# Shaping a nanobody against the nucleotidase NT5C

The starting design is a 124-residue nanobody modelled against NT5C, a deoxy (pyrimidine) type C 5' nucleotidase from Micromonosporaceae. All structures and binding effects described here come from computation, and none has been measured.

Target sequence: MKPVWLLDVDGVINAFRAGWWHTRPCIVQVWSATDAYDYRIRYEPRLVEAVRAVHHQGLAEVTWCTTWCSDAEALEEALGLPELPRAFTAPVKGADACTAKIEAARRVVASGRPLVWTDDVEVGHHAGECADWTAAGKALTIAPDESRGLRPGQVRRILAFLTGEPAPPFRAGGRAPRHVA

Starting nanobody: QVQLVESVGGLVQPGDSLRLSCAASGPYFSRLDMAWFRQVPGKEREFVSHITLHGTTFYADSVEGRFTISRDSAKRTVYLQMNTLAPEDTAAYYCAARFHLPGYITHQNLYESWGQGTLVTVSS

A model of the two together, with the target as the first chain:
Amino acid sequence: MKPVWLLDVDGVINAFRAGWWHTRPCIVQVWSATDAYDYRIRYEPRLVEAVRAVHHQGLAEVTWCTTWCSDAEALEEALGLPELPRAFTAPVKGADACTAKIEAARRVVASGRPLVWTDDVEVGHHAGECADWTAAGKALTIAPDESRGLRPGQVRRILAFLTGEPAPPFRAGGRAPRHVA
Amino acid sequence: QVQLVESVGGLVQPGDSLRLSCAASGPYFSRLDMAWFRQVPGKEREFVSHITLHGTTFYADSVEGRFTISRDSAKRTVYLQMNTLAPEDTAAYYCAARFHLPGYITHQNLYESWGQGTLVTVSS
């Protein structure tokens, strides 16, 4: 069955020092209609390209699992991502978001689909359950450093889990694809 | 919703110290960023200090070096130690909380929960 990658934004894609190998992150402004606020998103373009590639190649159903779900269209446009499934569609905040995230992860595991779960906060708060899933071979769960987001080694672990094969290293100083107008 | 209850403030002399505390309700403290804001009547609320769920701290320039924010997970409480108080520190002090976001620490509209405020008066 096709794996599901439950993908958070803040602390995973969006991070103050998101650039790999200490490079400067790309910065975009994204309007949140939900919050009536214009957020600055800092991200590593090679991470976004990897997400796009996983989606395009059908390696996983990449699914937003984030408070950004209700504003995901604006985020997708700003990052150059296609429309991705949302784990929940209504605006959720605070305690409800915490609950919605773990419930989404549990639904994936209960369905028998392999899970990748990347969330800088919630993976740690559910460490026991995540360890059980990992020991059973049902999931890969990653809590990135929120100041950096997902790092090259962590993305390689995700790719290896999804393909069943070792992933080649990302090259330090490697370029993102040239912009195409 | 997280409920926040601030300690009683006080009337102090210039140069004195005062410690404020703010207790958070419920089981979500470990997911929260905590902050202090202050407001002088007739003025906009201004940022004072912020502590992330990880313990990283930030301060407004006007208080850096004099104020210290800290948190205690066991007590679900955030503290503001205010040293070397001056008359310009007189204000209502508000505890605030949000579910963690990287950055945006001074943006009061992003804080979801607020205490009712506690008055700190520094006499001349």

Residues are numbered sequentially along each chain, not by an antibody scheme. In the nanobody's CDR1 loop, Y28 rests on target A95, S30 hydrogen-bonds to target H125, and R31 forms a salt bridge with target E122. In CDR2, L53 and H54 meet target V121 and E146. CDR3 stretches from target G94, A95 and C98, past E146 and D10, to the strand carrying Y37 and Y39.

Each round mutates the current lead, the best nanobody so far.

## Round 1: T56L

T56 in CDR2 has no consistent target contact. What does a larger, nonpolar leucine do here?

Prediction: The mutation is computed to be unfavorable and is dropped. The variant cannot be placed reliably on the target, so contacts do not explain the result.

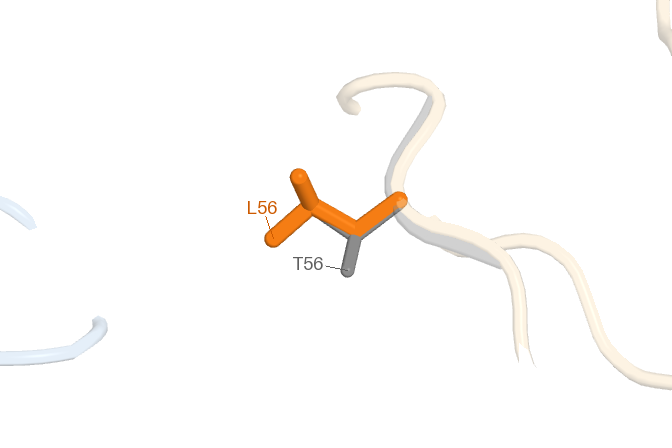
T56L overlaid on the earlier pose, with the old side chain gray and the new one orange; target residues, blue in other close-ups, are too distant to appear. Here and below, any dashes link polar atoms that lie close in one sampled model; only those that persist from model to model count as bonds in the text.

## Round 2: F99L and Y104W

In CDR3, F99 lies against target G94, A95 and C98, while Y104 touches target Y39 and R40 and hydrogen-bonds to the R40 backbone. What if the first shrinks and the second grows?

Prediction: The pair is predicted to impair binding. No dependable pose emerges, and neither mutation can be blamed individually.

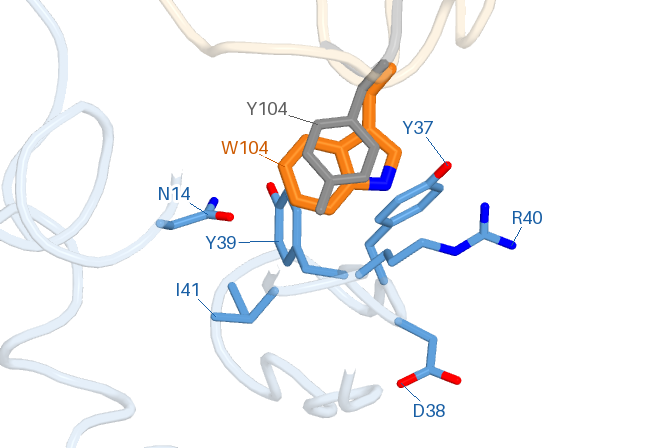
Y104W overlaid on the earlier pose, near target N14 and Y37 through I41.

## Round 3: F99S

Can a small, polar serine stand in for the F99 ring against target G94, A95 and C98?

Prediction: This is a predicted loss, and the starting design remains the current lead. The new placement is uncertain, but serine probably covers too little of this largely nonpolar patch.

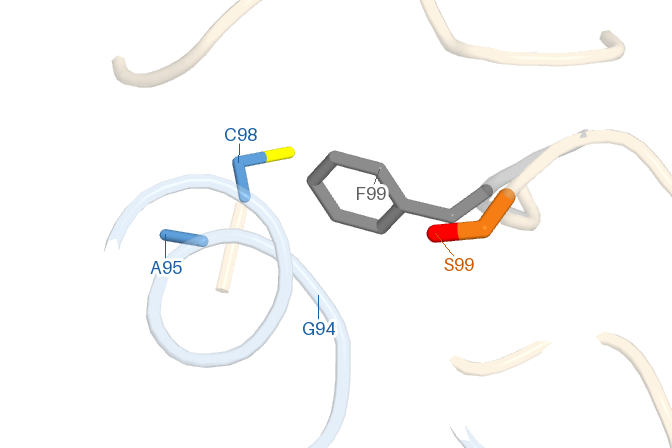
F99S overlaid on the earlier pose, beside target G94, A95 and C98.

## Round 4: H100F and L101H

In CDR3, H100 touches and hydrogen-bonds to target E146, and L101 rests against target D10. How do phenylalanine and histidine fare in their places?

Prediction: Together they are computed to be unfavorable, with no trustworthy pose. Phenylalanine cannot keep histidine's side-chain hydrogen bond, which may contribute, although its effect is not isolated.

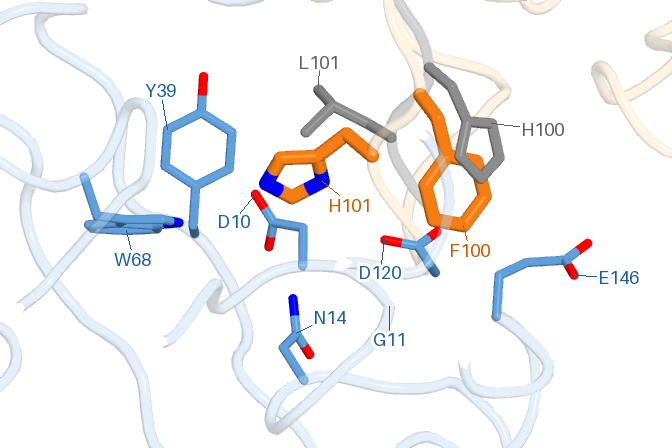
H100F and L101H among target residues including D10, Y39, D120 and E146.

## Round 5: P102I

P102 in CDR3 touches only target D10. What follows when its compact ring becomes a branched isoleucine?

Prediction: P102I is predicted to improve binding and enters the current lead. I102 spreads over target D10, G11, N14, A15 and F16, suggesting that it fills space proline leaves open. Elsewhere, binder T52 gains a hydrogen bond to target E146 and S30 engages target H125 more closely, while binder L101, H107 and L110 give up some packing.

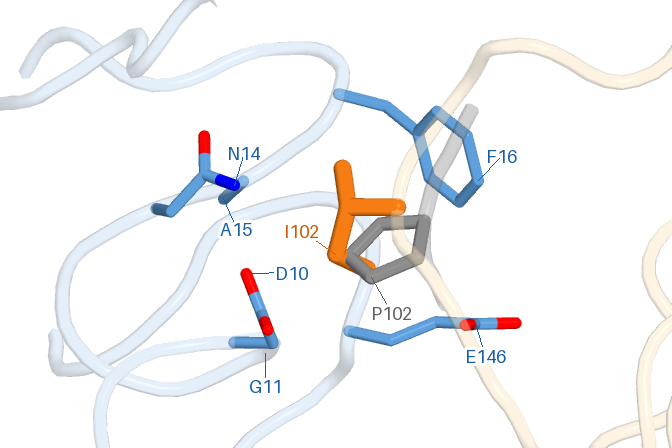
P102I with target D10, G11, N14, A15, F16 and E146.

## Round 6: H100Y

Binder H100 hydrogen-bonds to target E146. How does tyrosine, a longer hydrogen-bond donor, compare?

Prediction: The result is a predicted loss, so histidine stays. Y100 bonds to target D120 and E146 and lies against V121 and E146. These added contacts do not explain the outcome: a richer network need not make a better design.

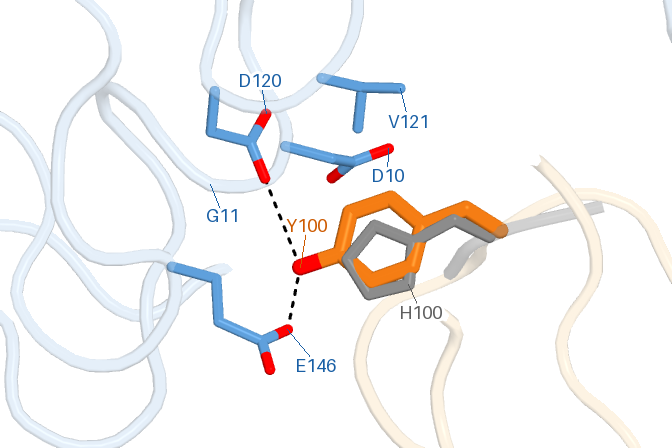
H100Y with target D10, G11, D120, V121 and E146.

## Round 7: Y28I and Y104V

Y28 rests on target A95. Y104 now lies along target Y37, Y39 and R40, still bonded to the R40 backbone. What if both tyrosines become smaller aliphatic residues?

Prediction: Binding is predicted to be greatly impaired, and the pose is unresolved. Losing aromatic surface at either site could be responsible.

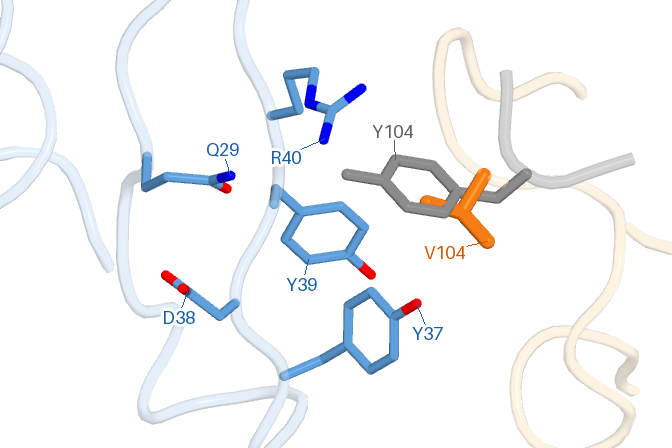
Y104V beside target Q29 and Y37 through R40.

## Round 8: S30G and I102P

S30 touches target H125 and bonds to it through side chain and backbone, while I102 covers target D10, G11 and N14 through F16. What comes of trimming the serine and restoring proline?

Prediction: The combination is computed to be unfavorable and is set aside. G30 only grazes target H125, P102 reaches just target D10 and E146, and binder T52 and H54 lose hydrogen bonds. Some CDR3 packing returns, but round 5 suggests that giving up isoleucine is the likelier cost.

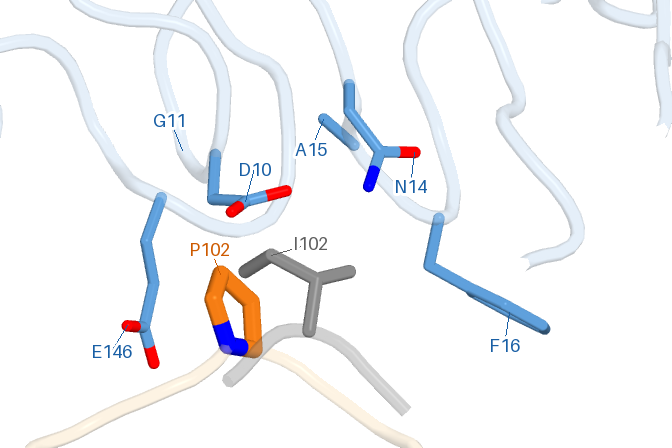
I102P with target D10, G11, N14, A15, F16 and E146.

## Round 9: L53F

L53 in CDR2 sits against V121 on a target helix. Does phenylalanine suit this nonpolar contact?

Prediction: This mutation alone brings a large predicted loss. No reliable pose shows why, though the broad, rigid ring may not fit where leucine does.

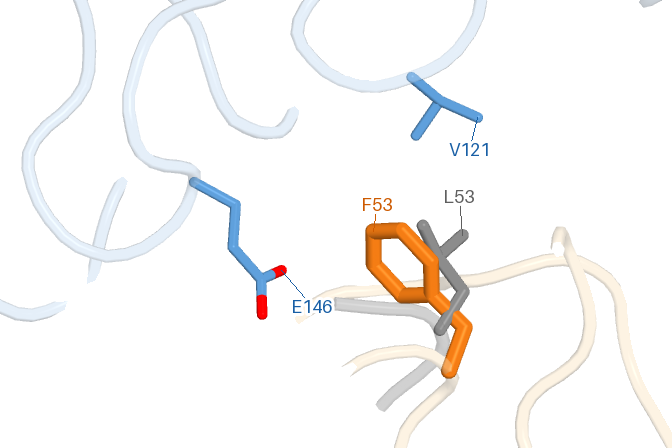
L53F beside target V121 and E146.

## Round 10: R31Y and F99R

R31 lies against target C98, E122 and H125, pairing its charge with E122. F99 covers target G94 and A95. What if the charged and aromatic roles trade places?

Prediction: The exchange is computed to be strongly unfavorable and leaves the placement in doubt. Removing the salt bridge, putting a charge on a nonpolar patch, or both could account for it.

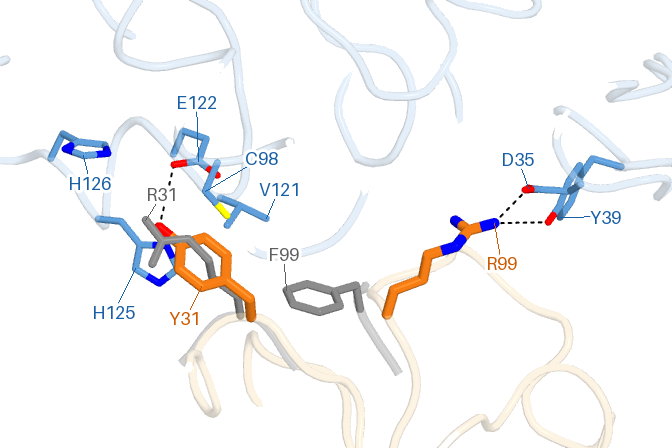
R31Y and F99R among target residues including D35, C98, E122 and H125.

## Round 11: T52G and H107I

T52 in CDR2 touches target F16 and E146 and hydrogen-bonds to the latter. H107 in CDR3 bonds to target Y37. What happens without these polar side chains?

Prediction: A predicted loss leaves the current lead unchanged. G52 makes no lasting contact, I107 leans on target Y37, and binder L53 leaves target V121. New packing by binder Y28, F99 and H100 apparently fails to offset what is lost.

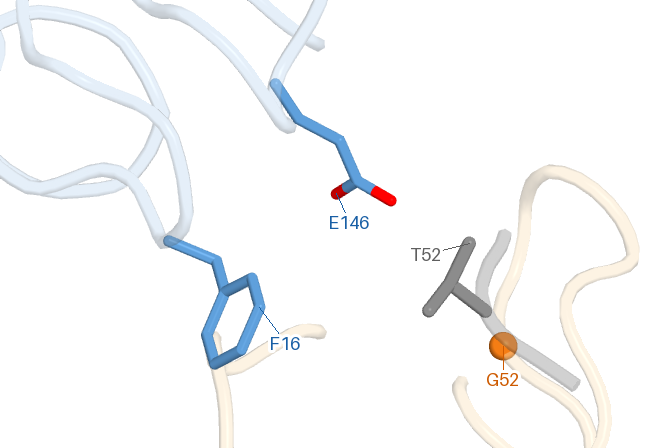
T52G beside target F16 and E146.

## Round 12: S30G and T56L

S30 still touches and bonds to target H125, and T56 now hydrogen-bonds to target E146. How do these previously tried mutations behave together?

Prediction: They give a predicted gain, and both join the current lead. G30 keeps the backbone bond to target H125, while L56 trades threonine's hydrogen bond for nonpolar contact with target F16. Neither is tested alone in this background. The contrast with rounds 1 and 8 may reflect I102, absent from both those variants, which also touches target F16.

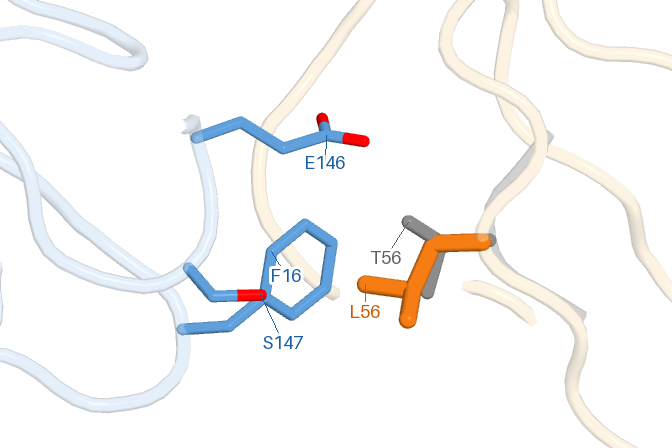
T56L with target F16, E146 and S147.

## Round 13: G103I and Y104W

G103 in CDR3 brushes target F16. Y104 lies on target Y37 and Y39 and bonds to the R40 backbone. What does extra bulk at both positions do?

Prediction: The pair is predicted to impair binding severely, with no well-defined pose. Crowding or lost glycine flexibility could be the cause.

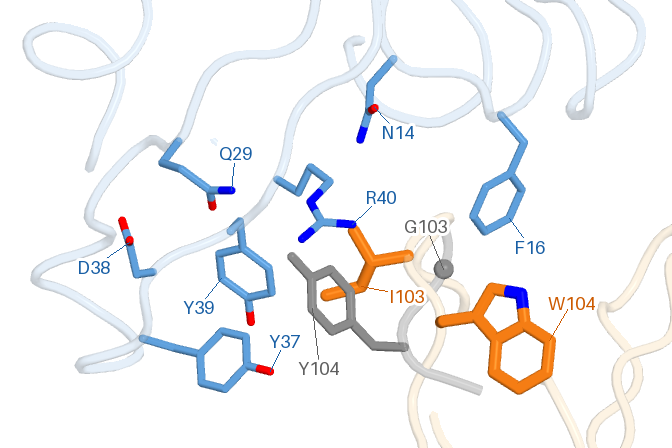
G103I and Y104W among target residues including F16, Y37, Y39 and R40.

## Round 14: L53M and I102N

L53 meets target V121, and I102 spans target D10, G11 and N14 through F16. Can flexible methionine and polar asparagine take over?

Prediction: There is a large predicted loss, and the variant's position is unclear. Asparagine may be a poor partner for target F16, but methionine could also disturb the fit at target V121.

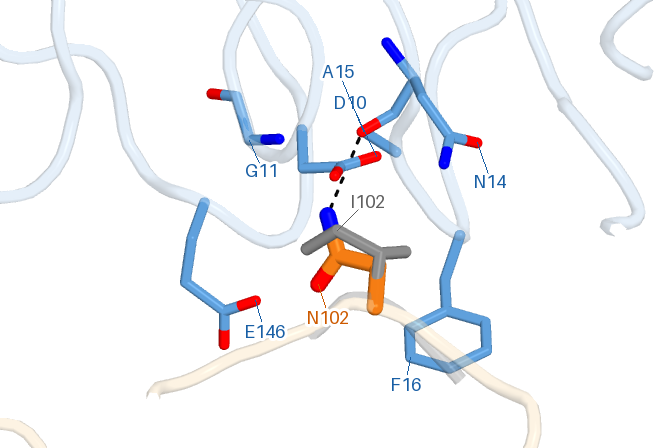
I102N with target D10, G11, N14, A15, F16 and E146.

## Round 15: Y28N

Y28 in CDR1 touches only target A95. Does it matter if asparagine replaces the ring?

Prediction: The change is computed to be highly unfavorable and yields no credible pose. As round 7 also allows, the ring may be an important cover for this end of the target helix.

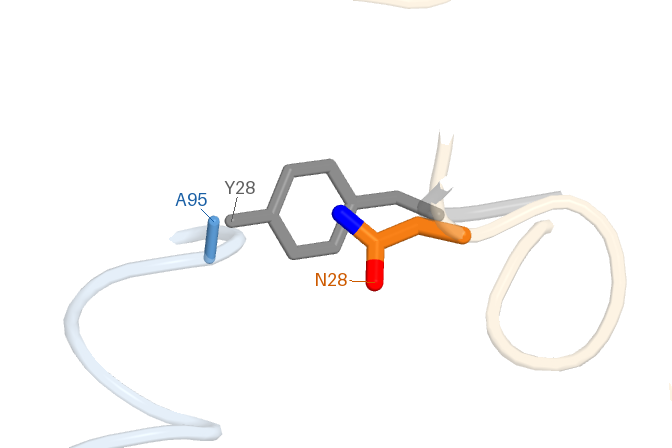
Y28N beside target A95.

## Round 16: L101R and Y104G

L101 now only skims target F16, whereas Y104 rests on target Y37 and Y39 and bonds to the R40 backbone. What results from adding a charge and removing the ring?

Prediction: A large predicted gain carries both into the current lead. R101 forms salt bridges with target D10 and D35, hydrogen-bonds to target Y39 and T67, and lies along Y39. G104 hardly reaches target Y37. Binder H100 gains a bond to target D120, and binder F99 and H107 add packing while H54 and I102 lose some.

Arginine plausibly satisfies an acidic site, and glycine may give it room or let the loop adjust. Their contributions are not separated.

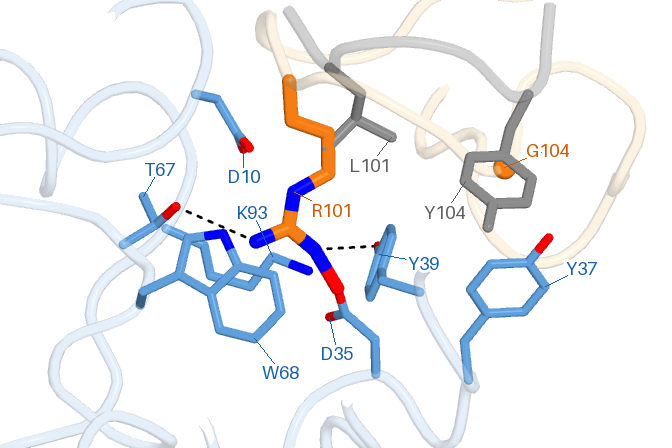
L101R and Y104G with target D10, D35, Y37, Y39, T67, W68 and K93.

## Round 17: H107V and Q108P

In CDR3, H107 now rests against target Y37, and Q108 has no persistent target contact. What do valine and proline change?

Prediction: Computed binding is essentially unchanged, so the current lead stays. V107 still touches target Y37 and P108 makes no regular contact, suggesting some tolerance in this stretch.

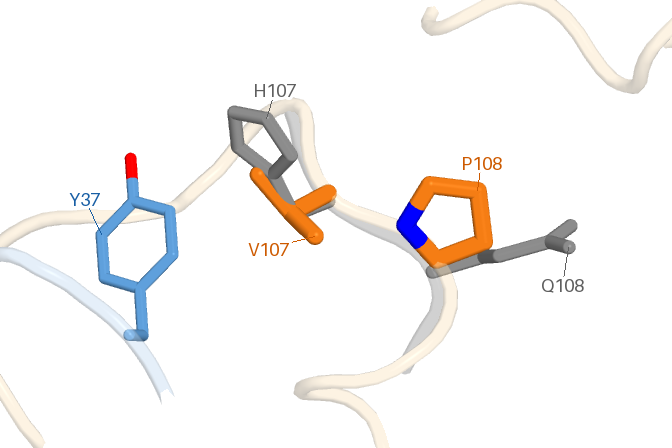
H107V and Q108P with target Y37.

## The resulting design

The best design overall comes from round 16 and carries S30G, T56L, L101R, P102I and Y104G. It shows a large predicted gain over the start, and its interface is modelled with confidence.

Final nanobody: QVQLVESVGGLVQPGDSLRLSCAASGPYFGRLDMAWFRQVPGKEREFVSHITLHGLTFYADSVEGRFTISRDSAKRTVYLQMNTLAPEDTAAYYCAARFHRIGGITHQNLYESWGQGTLVTVSS

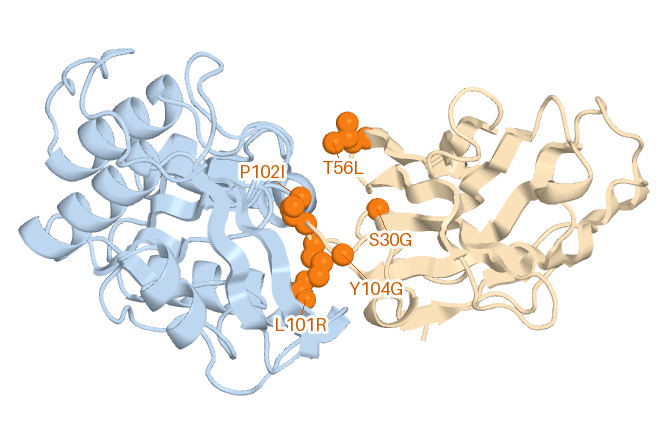
The whole final complex, with the target pale blue, the binder pale orange and side chains that differ from the start as orange spheres.

## What this target wants from a binder

The predictions favor positive charges and hydrogen-bond donors facing the target's acidic residues. Binder R101 pairs with target D10 and D35, and binder R31 with target E122. Binder T52, H54 and H100 supply hydrogen bonds around target D120 and E146, with histidine preferred to tyrosine at 100.

Around these, they favor well-sized nonpolar side chains: binder I102, L56 and F58 on target F16, L53 on target V121, L110 on target Y37 and Y39, and aromatic Y28 and F99 around target A95. Glycine serves at binder position 30, where the backbone bonds to target H125, and at 104 alongside R101.

The predictions argue against small polar residues at binder positions 28 and 99, phenylalanine at 53 and proline at 102. On the less direct evidence of paired mutations, they also discourage added bulk at 103 and 104, asparagine at 102, and removing binder R31 or T52.